The target is a Rad60/SUMO-like domain-containing protein from Lamiales: MVKGLSGRKKPAEEPVLPKVTICIAQDGDEVYFRYVRNKKIQNLLTLYCKEKNIDYRSVEFLFNGKRIATGRNANQLGMVDGDQIDVMTHNIGGG

Starting antibody Fv, numbered sequentially along its heavy (H:) and light (L:) chains: VH: QITLKESGPTLVKPTQTLTLTCTFSGFAFNDPLIEISWIRQPPGKALEWLASIDYDDEVNNNPSLKSRLTVTKDTSKNQVVLTMTNMDPVDTATYYCARMTTFFLKSRFDAVWGQGTLVTVSS VL: DIQMTQSPSSLSTSVGDRVTITCRASQGISNYLAWYQQKPGKAPKLLIYAASSLHSGVASRFSGSGSGTDFTFTISSLQPEDVATYFCQQLLKLPLTFGQGTKLEIK

Structure prediction before any mutation:
Amino acid sequence: MVKGLSGRKKPAEEPVLPKVTICIAQDGDEVYFRYVRNKKIQNLLTLYCKEKNIDYRSVEFLFNGKRIATGRNANQLGMVDGDQIDVMTHNIGGG
Amino acid sequence: QITLKESGPTLVKPTQTLTLTCTFSGFAFNDPLIEISWIRQPPGKALEWLASIDYDDEVNNNPSLKSRLTVTKDTSKNQVVLTMTNMDPVDTATYYCARMTTFFLKSRFDAVWGQGTLVTVSS
Amino acid sequence: DIQMTQSPSSLSTSVGDRVTITCRASQGISNYLAWYQQKPGKAPKLLIYAASSLHSGVASRFSGSGSGTDFTFTISSLQPEDVATYFCQQLLKLPLTFGQGTKLEIK
């Protein structure tokens, strides 16, 4: 008689490391960072722009097709390893 | 030239605490794109990542060893220190420190390893 | 955790032969894979990063390919100085994980 198998609940949670791997992509160029989950994502984006010699104010940052609330951290944004932020140039059409 | 060198005891008794020091040169540990990692290799087995520390003292430990590991740094001495408690004969391995980038541009990825130090855990 | 399975575990072949070593990831890792060479008693040396990019100063007979879960490392014409253990490392997700290595020998 088989006993107990129908009582299986959820598996134990895996430990969450303090850093998450985030991909930042622009025009098909992909760069990833291991970044602290509970620090503002804005700090990561500033680091990216500095490394790429991009004016932070000249671009937009999208996650899942929406502008990122840059004052939030990766945990608040629900980011997991391998998630991608897209960098897009502002449309400067007023000229 | 970037170099890293591991130092510490080569023989440790079971239950003792291992302390290893990674002394590095050829770079300043103030770049947010850089981590120093501890990795070990038991004889005849795969490499196992233990922990990494960045310039801002953020540490990631392998969850399987988390309660046993402490990593600290002293940038004035160009040193990173690994402490591993409750050593057991299965922890016998060559221990390496390595400088790794956390930023993966094709032209900028790098990984430079120290020569390693064999630590034997035996009665 | 992402497991890296490397094949073969050892290989013995002749100078001039083409050598092929494979690595398989238990989850997709895009191209975030490195290949290392480790000679006996020496530190690991980075050969290839981003699956296919040759690290500076590395001989052109070394190459890598693949994406996702299946990766291949190739030596186009084996030289005597290539006797070493070769291993892969995934770089996408912590904990960082490594293949178990392939010991390469000359017949």

Nothing here was measured in a laboratory, and all structures and effects on binding are computed predictions.

## Step 1: L:Tyr32

Q: What does swapping L:Tyr32 to Leu, in CDR-L1, do to the starting design?

A: Predicted affinity is far higher, and this variant becomes the parent, the design on which further swaps are made. Both side chains rest against target Tyr32, so a compact aliphatic group may fit that ring better than a second aromatic does. Elsewhere, H:Asn60 gains a hydrogen bond to the backbone of target Lys19, while H:Glu35 loses its salt bridge to target Arg34. These shifts do not clearly explain so large a gain.

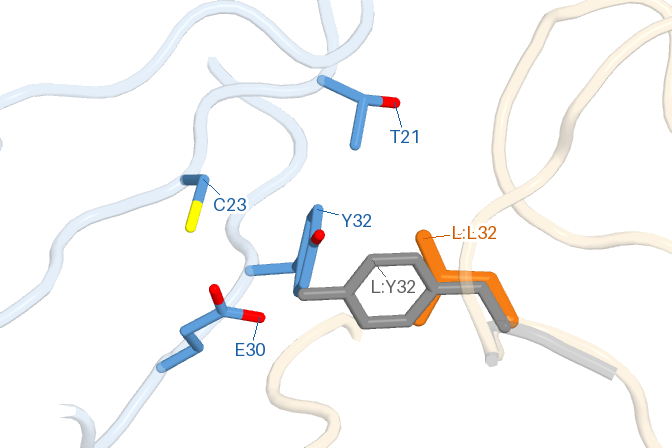
L:Tyr32 (gray) to Leu (orange), with target Thr21, Cys23, Glu30 and Tyr32 in blue. Each close-up shows one of several predicted models, with close polar atoms joined by dashes; a bond that most other predictions lack is treated as absent in the text.

## Step 2: H:Asn60

Q: How does H:Asn60 to Asp, in CDR-H2, compare with the parent?

A: The swap is predicted to be neutral, and the parent stays. Asp has nearly the shape of Asn and keeps both the contact with target Pro18 and Lys19 and the hydrogen bond to that lysine's backbone. Neither the added charge nor a new salt bridge between L:Lys93 and target Glu14 brings a net benefit.

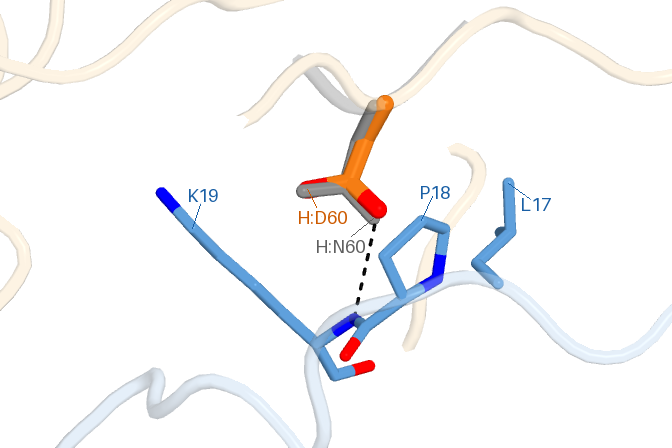
H:Asn60 to Asp beside target Leu17, Pro18 and Lys19.

## Step 3: H:Asp56

Q: What follows from H:Asp56 to Glu, also in CDR-H2?

A: Predicted affinity is about the same, so Asp is retained. Either acid forms a salt bridge with target Lys39. The flexible lysine can presumably meet the carboxylate even when it sits one methylene farther out.

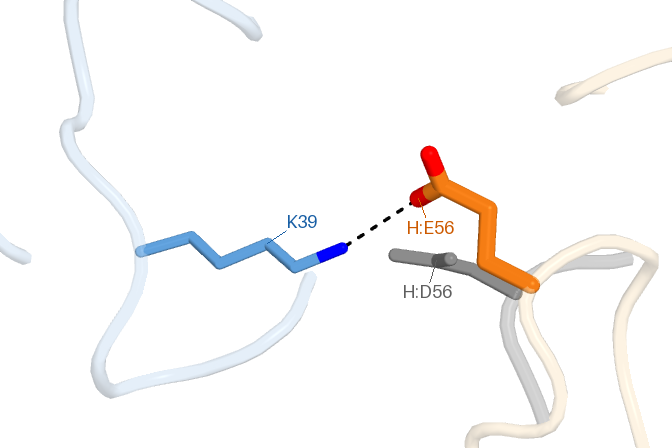
H:Asp56 to Glu with target Lys39.

## Step 4: H:Asp56

Q: And what about H:Asp56 to Phe?

A: This variant ranks lower and is set aside. The salt bridge to target Lys39 disappears, and the ring finds no lasting partner. In CDR-H1, H:Pro32 and H:Leu33 also lose touch with target Leu47, and H:Leu33 with target Phe33. Since Glu is tolerated here, the negative charge is probably what matters.

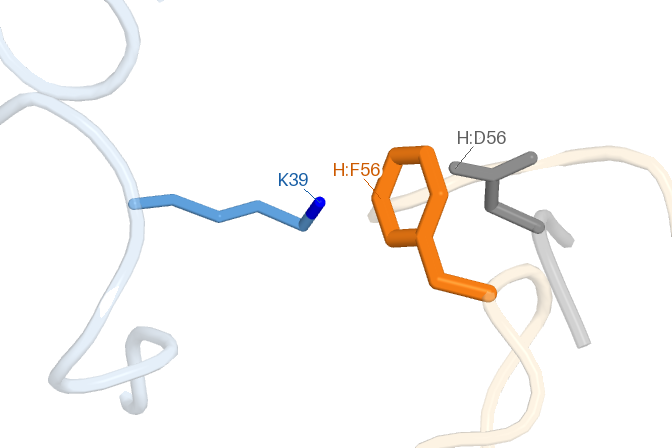
H:Asp56 to Phe with target Lys39.

## Step 5: L:Leu96

Q: How does the design respond to L:Leu96 to Tyr, in CDR-L3?

A: The swap is predicted to diminish binding greatly, and Leu stays. Leu only grazes target Arg34, whereas Tyr lies against it and forms a hydrogen bond. Elsewhere, H:Pro63 gains contact with target Pro15 and H:Pro32 loses target Leu47. The contacts alone do not account for the drop, though the larger ring may crowd an arginine that L:Leu91 and L:Leu94 already engage.

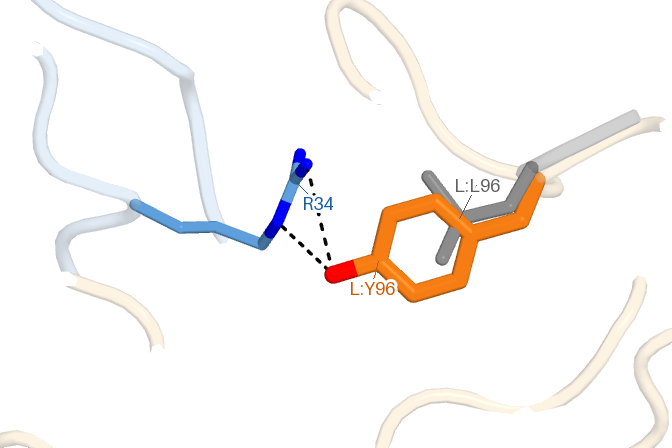
L:Leu96 to Tyr next to target Arg34.

## Step 6: H:Phe103

Q: What is the effect of H:Phe103 to Ile, in CDR-H3?

A: It is predicted to boost binding, and Ile joins the parent. Phe touches target Val31 and Phe33, and Ile keeps both while also reaching target Glu51. A branched hydrophobic group may sit more comfortably between this strand and helix than a broad ring. Other shifts could contribute: H:Phe104 meets target Arg34, H:Pro63 meets target Pro15, and L:Lys93 pairs with target Glu14, although H:Leu33 leaves target Leu47.

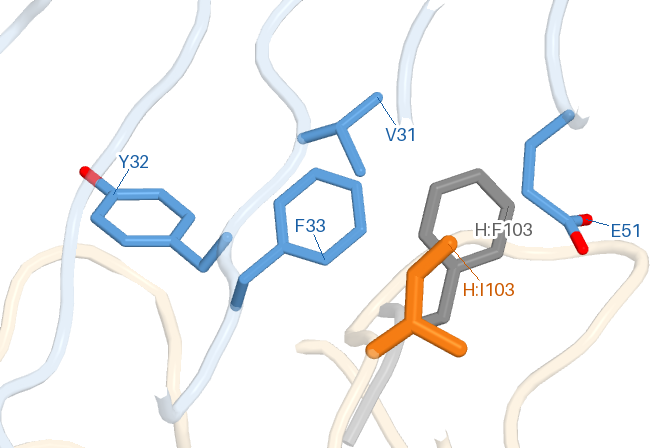
H:Phe103 to Ile among target Val31, Tyr32, Phe33 and Glu51.

## Step 7: H:Leu33

Q: Where does H:Leu33 to His, in CDR-H1, rank?

A: It ranks lower than the parent and is dropped. Leu touches target Phe33, while His touches both that residue and target Leu47, so lost contact is not the explanation. One possibility is that pressing a rigid, polar ring against these hydrophobic residues costs more than it returns.

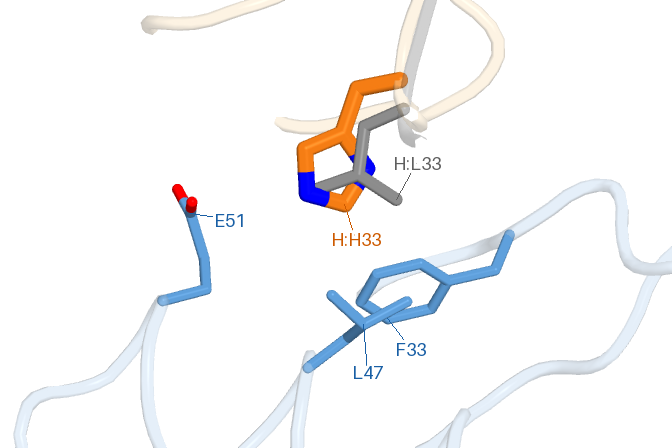
H:Leu33 to His near target Phe33, Leu47 and Glu51.

## Step 8: H:Leu105

Q: What happens with H:Leu105 to Ser, in CDR-H3?

A: The swap is predicted to be beneficial and is carried forward. Ser contacts target Val31 just as Leu does, and no other contact changes, which leaves the gain without an evident cause. A small polar side chain may ease the fit of the loop or expose less greasy surface to water.

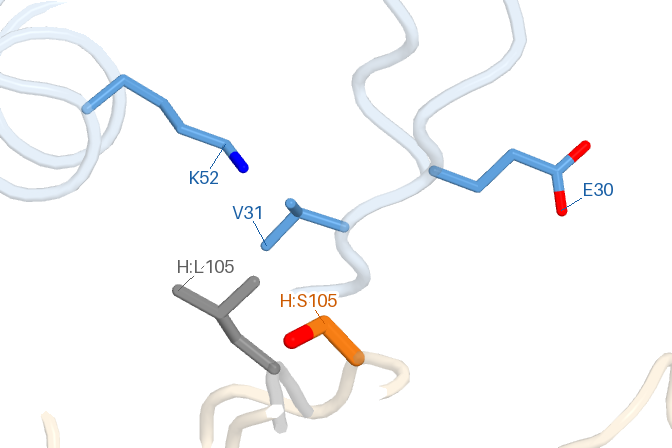
H:Leu105 to Ser with target Glu30, Val31 and Lys52.

## Step 9: H:Leu33

Q: On this parent, how does H:Leu33 to Gln fare?

A: Predicted affinity is essentially unchanged, and Leu remains. Its contact with target Phe33 gives way to glancing approaches to target Phe33, Leu47 and Glu51. That a flexible polar side chain can stand in suggests that Leu contributes little here.

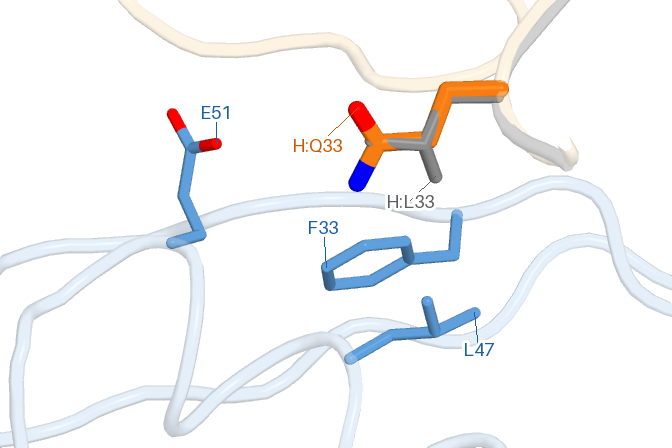
H:Leu33 to Gln near target Phe33, Leu47 and Glu51.

## Step 10: H:Leu33

Q: What does the shorter amide, H:Leu33 to Asn, do?

A: It too is predicted to be neutral and is not adopted. Asn merely brushes target Phe33 and Leu47. Both amides stay at the edge of the hydrophobic patch, consistent with the idea that His suffers from placing a polar ring firmly against it.

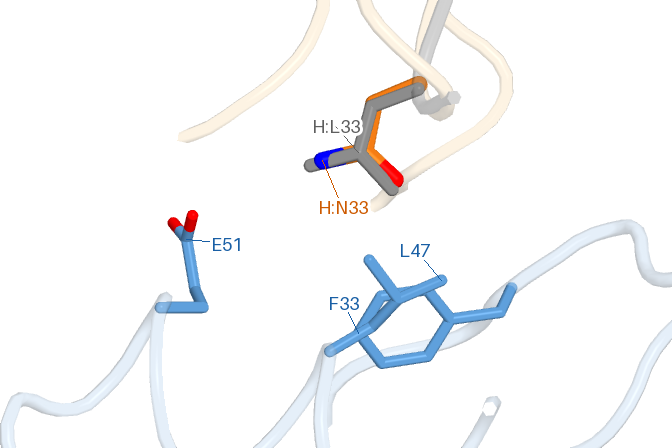
H:Leu33 to Asn alongside target Phe33, Leu47 and Glu51.

## Step 11: H:Asn60

Q: How does H:Asn60 to Phe, in CDR-H2, affect the ranking?

A: The variant ranks level with the parent, which is kept. Phe still lies against target Pro18 and Lys19, but its ring cannot make Asn's hydrogen bond to the backbone. Meanwhile, H:Glu35 regains its salt bridge to target Arg34, and H:Glu58 loses contact with target Lys19. These changes may cancel, or each may matter little.

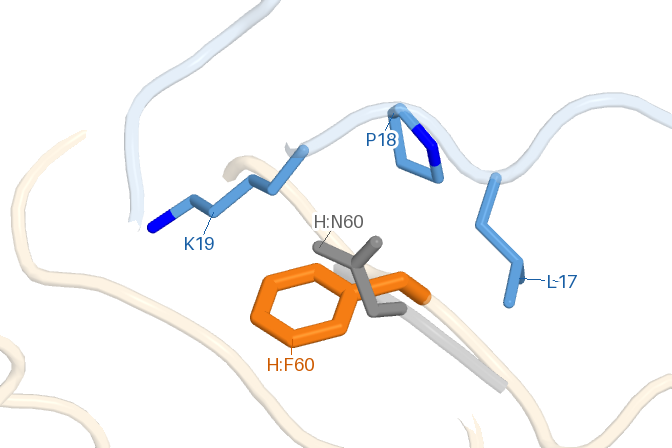
H:Asn60 to Phe beside target Leu17, Pro18 and Lys19.

## Step 12: H:Ile103

Q: What comes of H:Ile103 to Asp, in CDR-H3?

A: Predicted affinity is lower, so Ile stays. Of Ile's contacts with target Val31, Phe33 and Glu51, Asp preserves only the one with Phe33, and its carboxylate now sits close to that of target Glu51. Lost hydrophobic contact and repulsion between like charges probably both contribute.

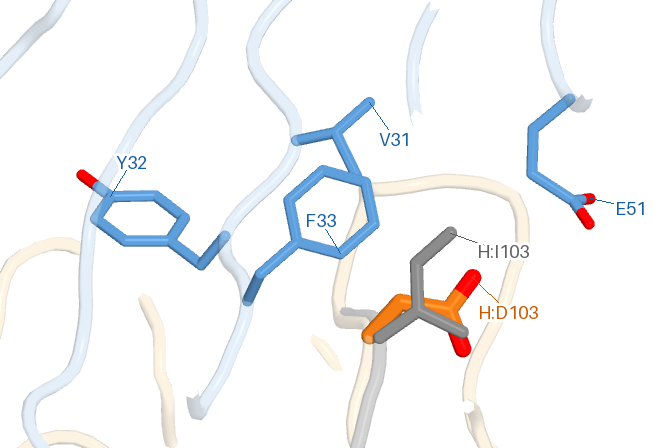
H:Ile103 to Asp among target Val31, Tyr32, Phe33 and Glu51.

## Step 13: H:Asp54

Q: How does H:Asp54 to Phe, in CDR-H2, turn out?

A: The swap is predicted to be deleterious and is left behind. Phe touches target Lys19 but cannot replace Asp's salt bridge to it. H:Glu35 also loses its bridge to that lysine, and H:Glu58 loses contact with target Lys19 and Val36. The ring appears to disrupt a whole acidic cluster around the positive charge.

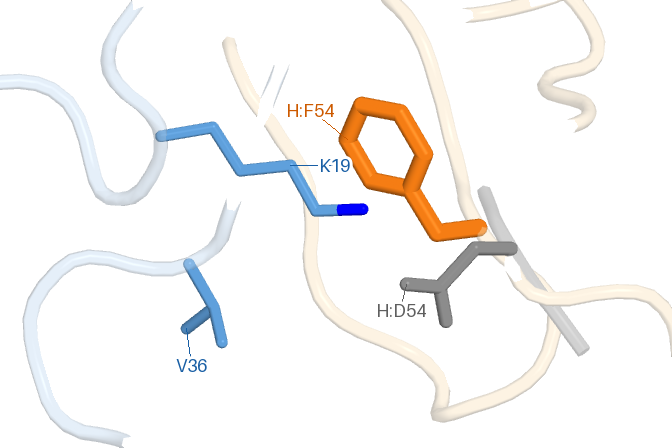
H:Asp54 to Phe with target Lys19 and Val36.

## Step 14: H:Asn60

Q: What is predicted for H:Asn60 to Met?

A: Binding is predicted to hold steady, and the parent keeps Asn. Met maintains contact with target Pro18 and Lys19 without the hydrogen bond to the backbone. With Asp, Phe and Met all tolerated, that bond looks dispensable, making it an unlikely source of the large gain in step 1.

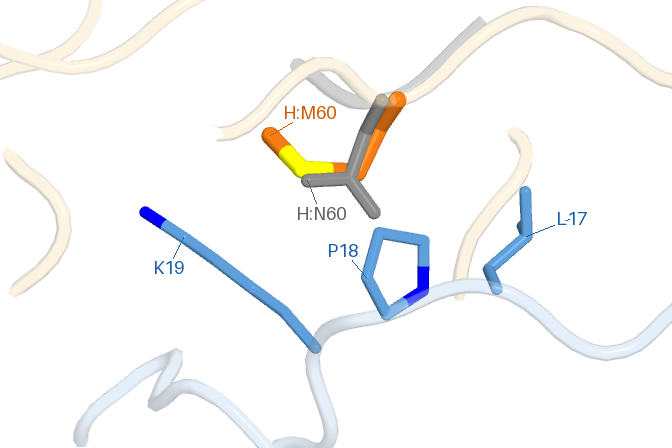
H:Asn60 to Met beside target Leu17, Pro18 and Lys19.

## Step 15: L:Ser30

Q: Where does L:Ser30 to Pro, in CDR-L1, leave the design?

A: It ranks about the same, so Ser is retained. Ser forms a hydrogen bond with target Tyr32, whereas Pro leans against that residue. Tyrosine offers both a hydroxyl and a nonpolar ring, and the two ways of engaging it seem comparable here.

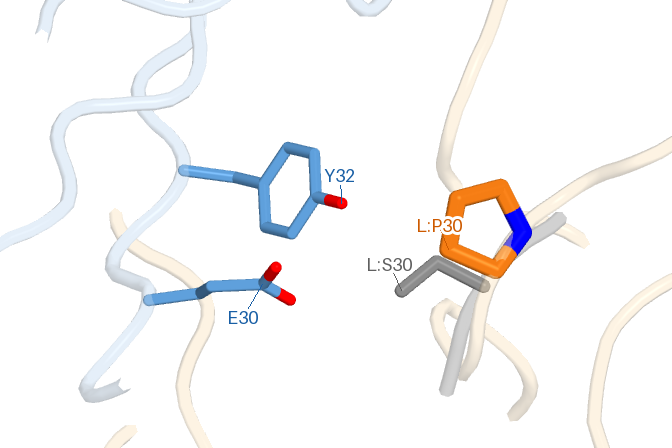
L:Ser30 to Pro near target Glu30 and Tyr32.

## Step 16: H:Phe104

Q: What results from H:Phe104 to Tyr, in CDR-H3?

A: The predicted effect is neutral, and Phe stays. Both rings contact target Tyr32 and Arg34, and both residues share a main-chain hydrogen bond with target Tyr32. Tyr adds a hydrogen bond to target Arg34, which may simply replace bonds that both partners would otherwise make with water.

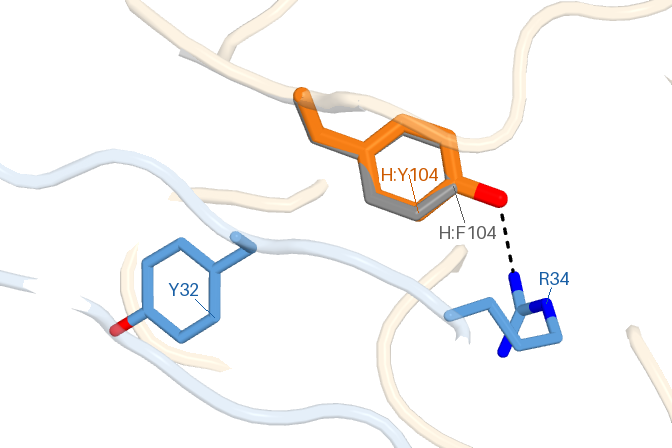
H:Phe104 to Tyr with target Tyr32 and Arg34.

## Step 17: H:Pro32

Q: How does H:Pro32 to Ile, in CDR-H1, compare with the parent?

A: Predicted affinity hardly moves, and the swap is not taken up. Either side chain rests on target Leu47. A modest nonpolar contact seems to serve, with no evident need for proline's rigid backbone.

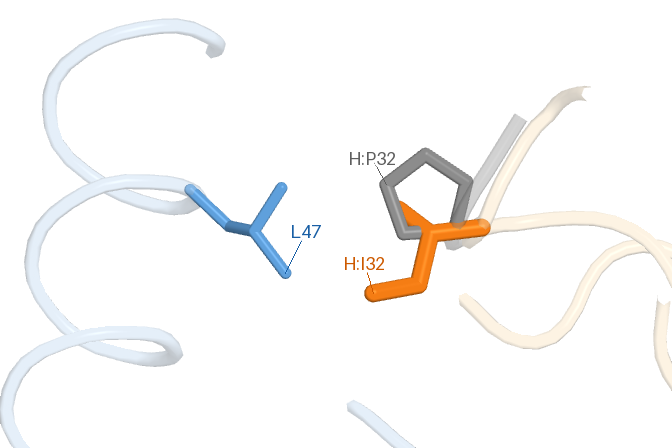
H:Pro32 to Ile next to target Leu47.

## The resulting design

The best design in the series combines L:Tyr32 to Leu, H:Phe103 to Ile and H:Leu105 to Ser. It ranks far higher than the start, and its interface is modelled with confidence.

Its sequence is: VH: QITLKESGPTLVKPTQTLTLTCTFSGFAFNDPLIEISWIRQPPGKALEWLASIDYDDEVNNNPSLKSRLTVTKDTSKNQVVLTMTNMDPVDTATYYCARMTTIFSKSRFDAVWGQGTLVTVSS VL: DIQMTQSPSSLSTSVGDRVTITCRASQGISNLLAWYQQKPGKAPKLLIYAASSLHSGVASRFSGSGSGTDFTFTISSLQPEDVATYFCQQLLKLPLTFGQGTKLEIK

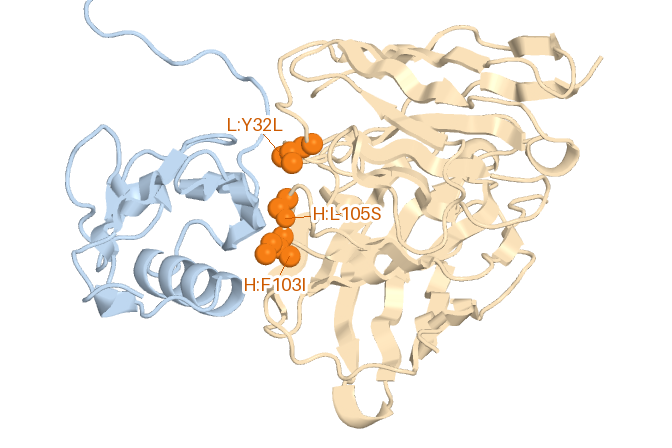
The whole final complex, with the target pale blue, the binder pale orange and the side chains that differ from the start as orange spheres.

## What this target wants

The predictions favor compact side chains along the target strand from Val31 to Phe33: Leu at L:32, hydrophobic Ile at H:103 and small Ser at H:105. In the final model, H:Thr102 and H:Phe104 hold this strand through main-chain hydrogen bonds to target Arg34 and Tyr32, and either Phe or Tyr serves at H:104.

They also favor complementary charges. H:Glu35 and H:Asp54 pair with target Lys19, Asp or Glu at H:56 with target Lys39, and H:Arg108 with target Glu51, although only H:54 and H:56 are tested directly. Positions H:32, H:60 and L:30 accept the alternatives tried, and H:33 accepts amides.

The predictions disfavor Phe in place of the acids at H:54 and H:56, an acid at H:103 beside target Glu51, His at H:33 and, most strongly, Tyr at L:96 against target Arg34. Added bulk or an extra hydrogen bond does not by itself raise predicted affinity for this surface.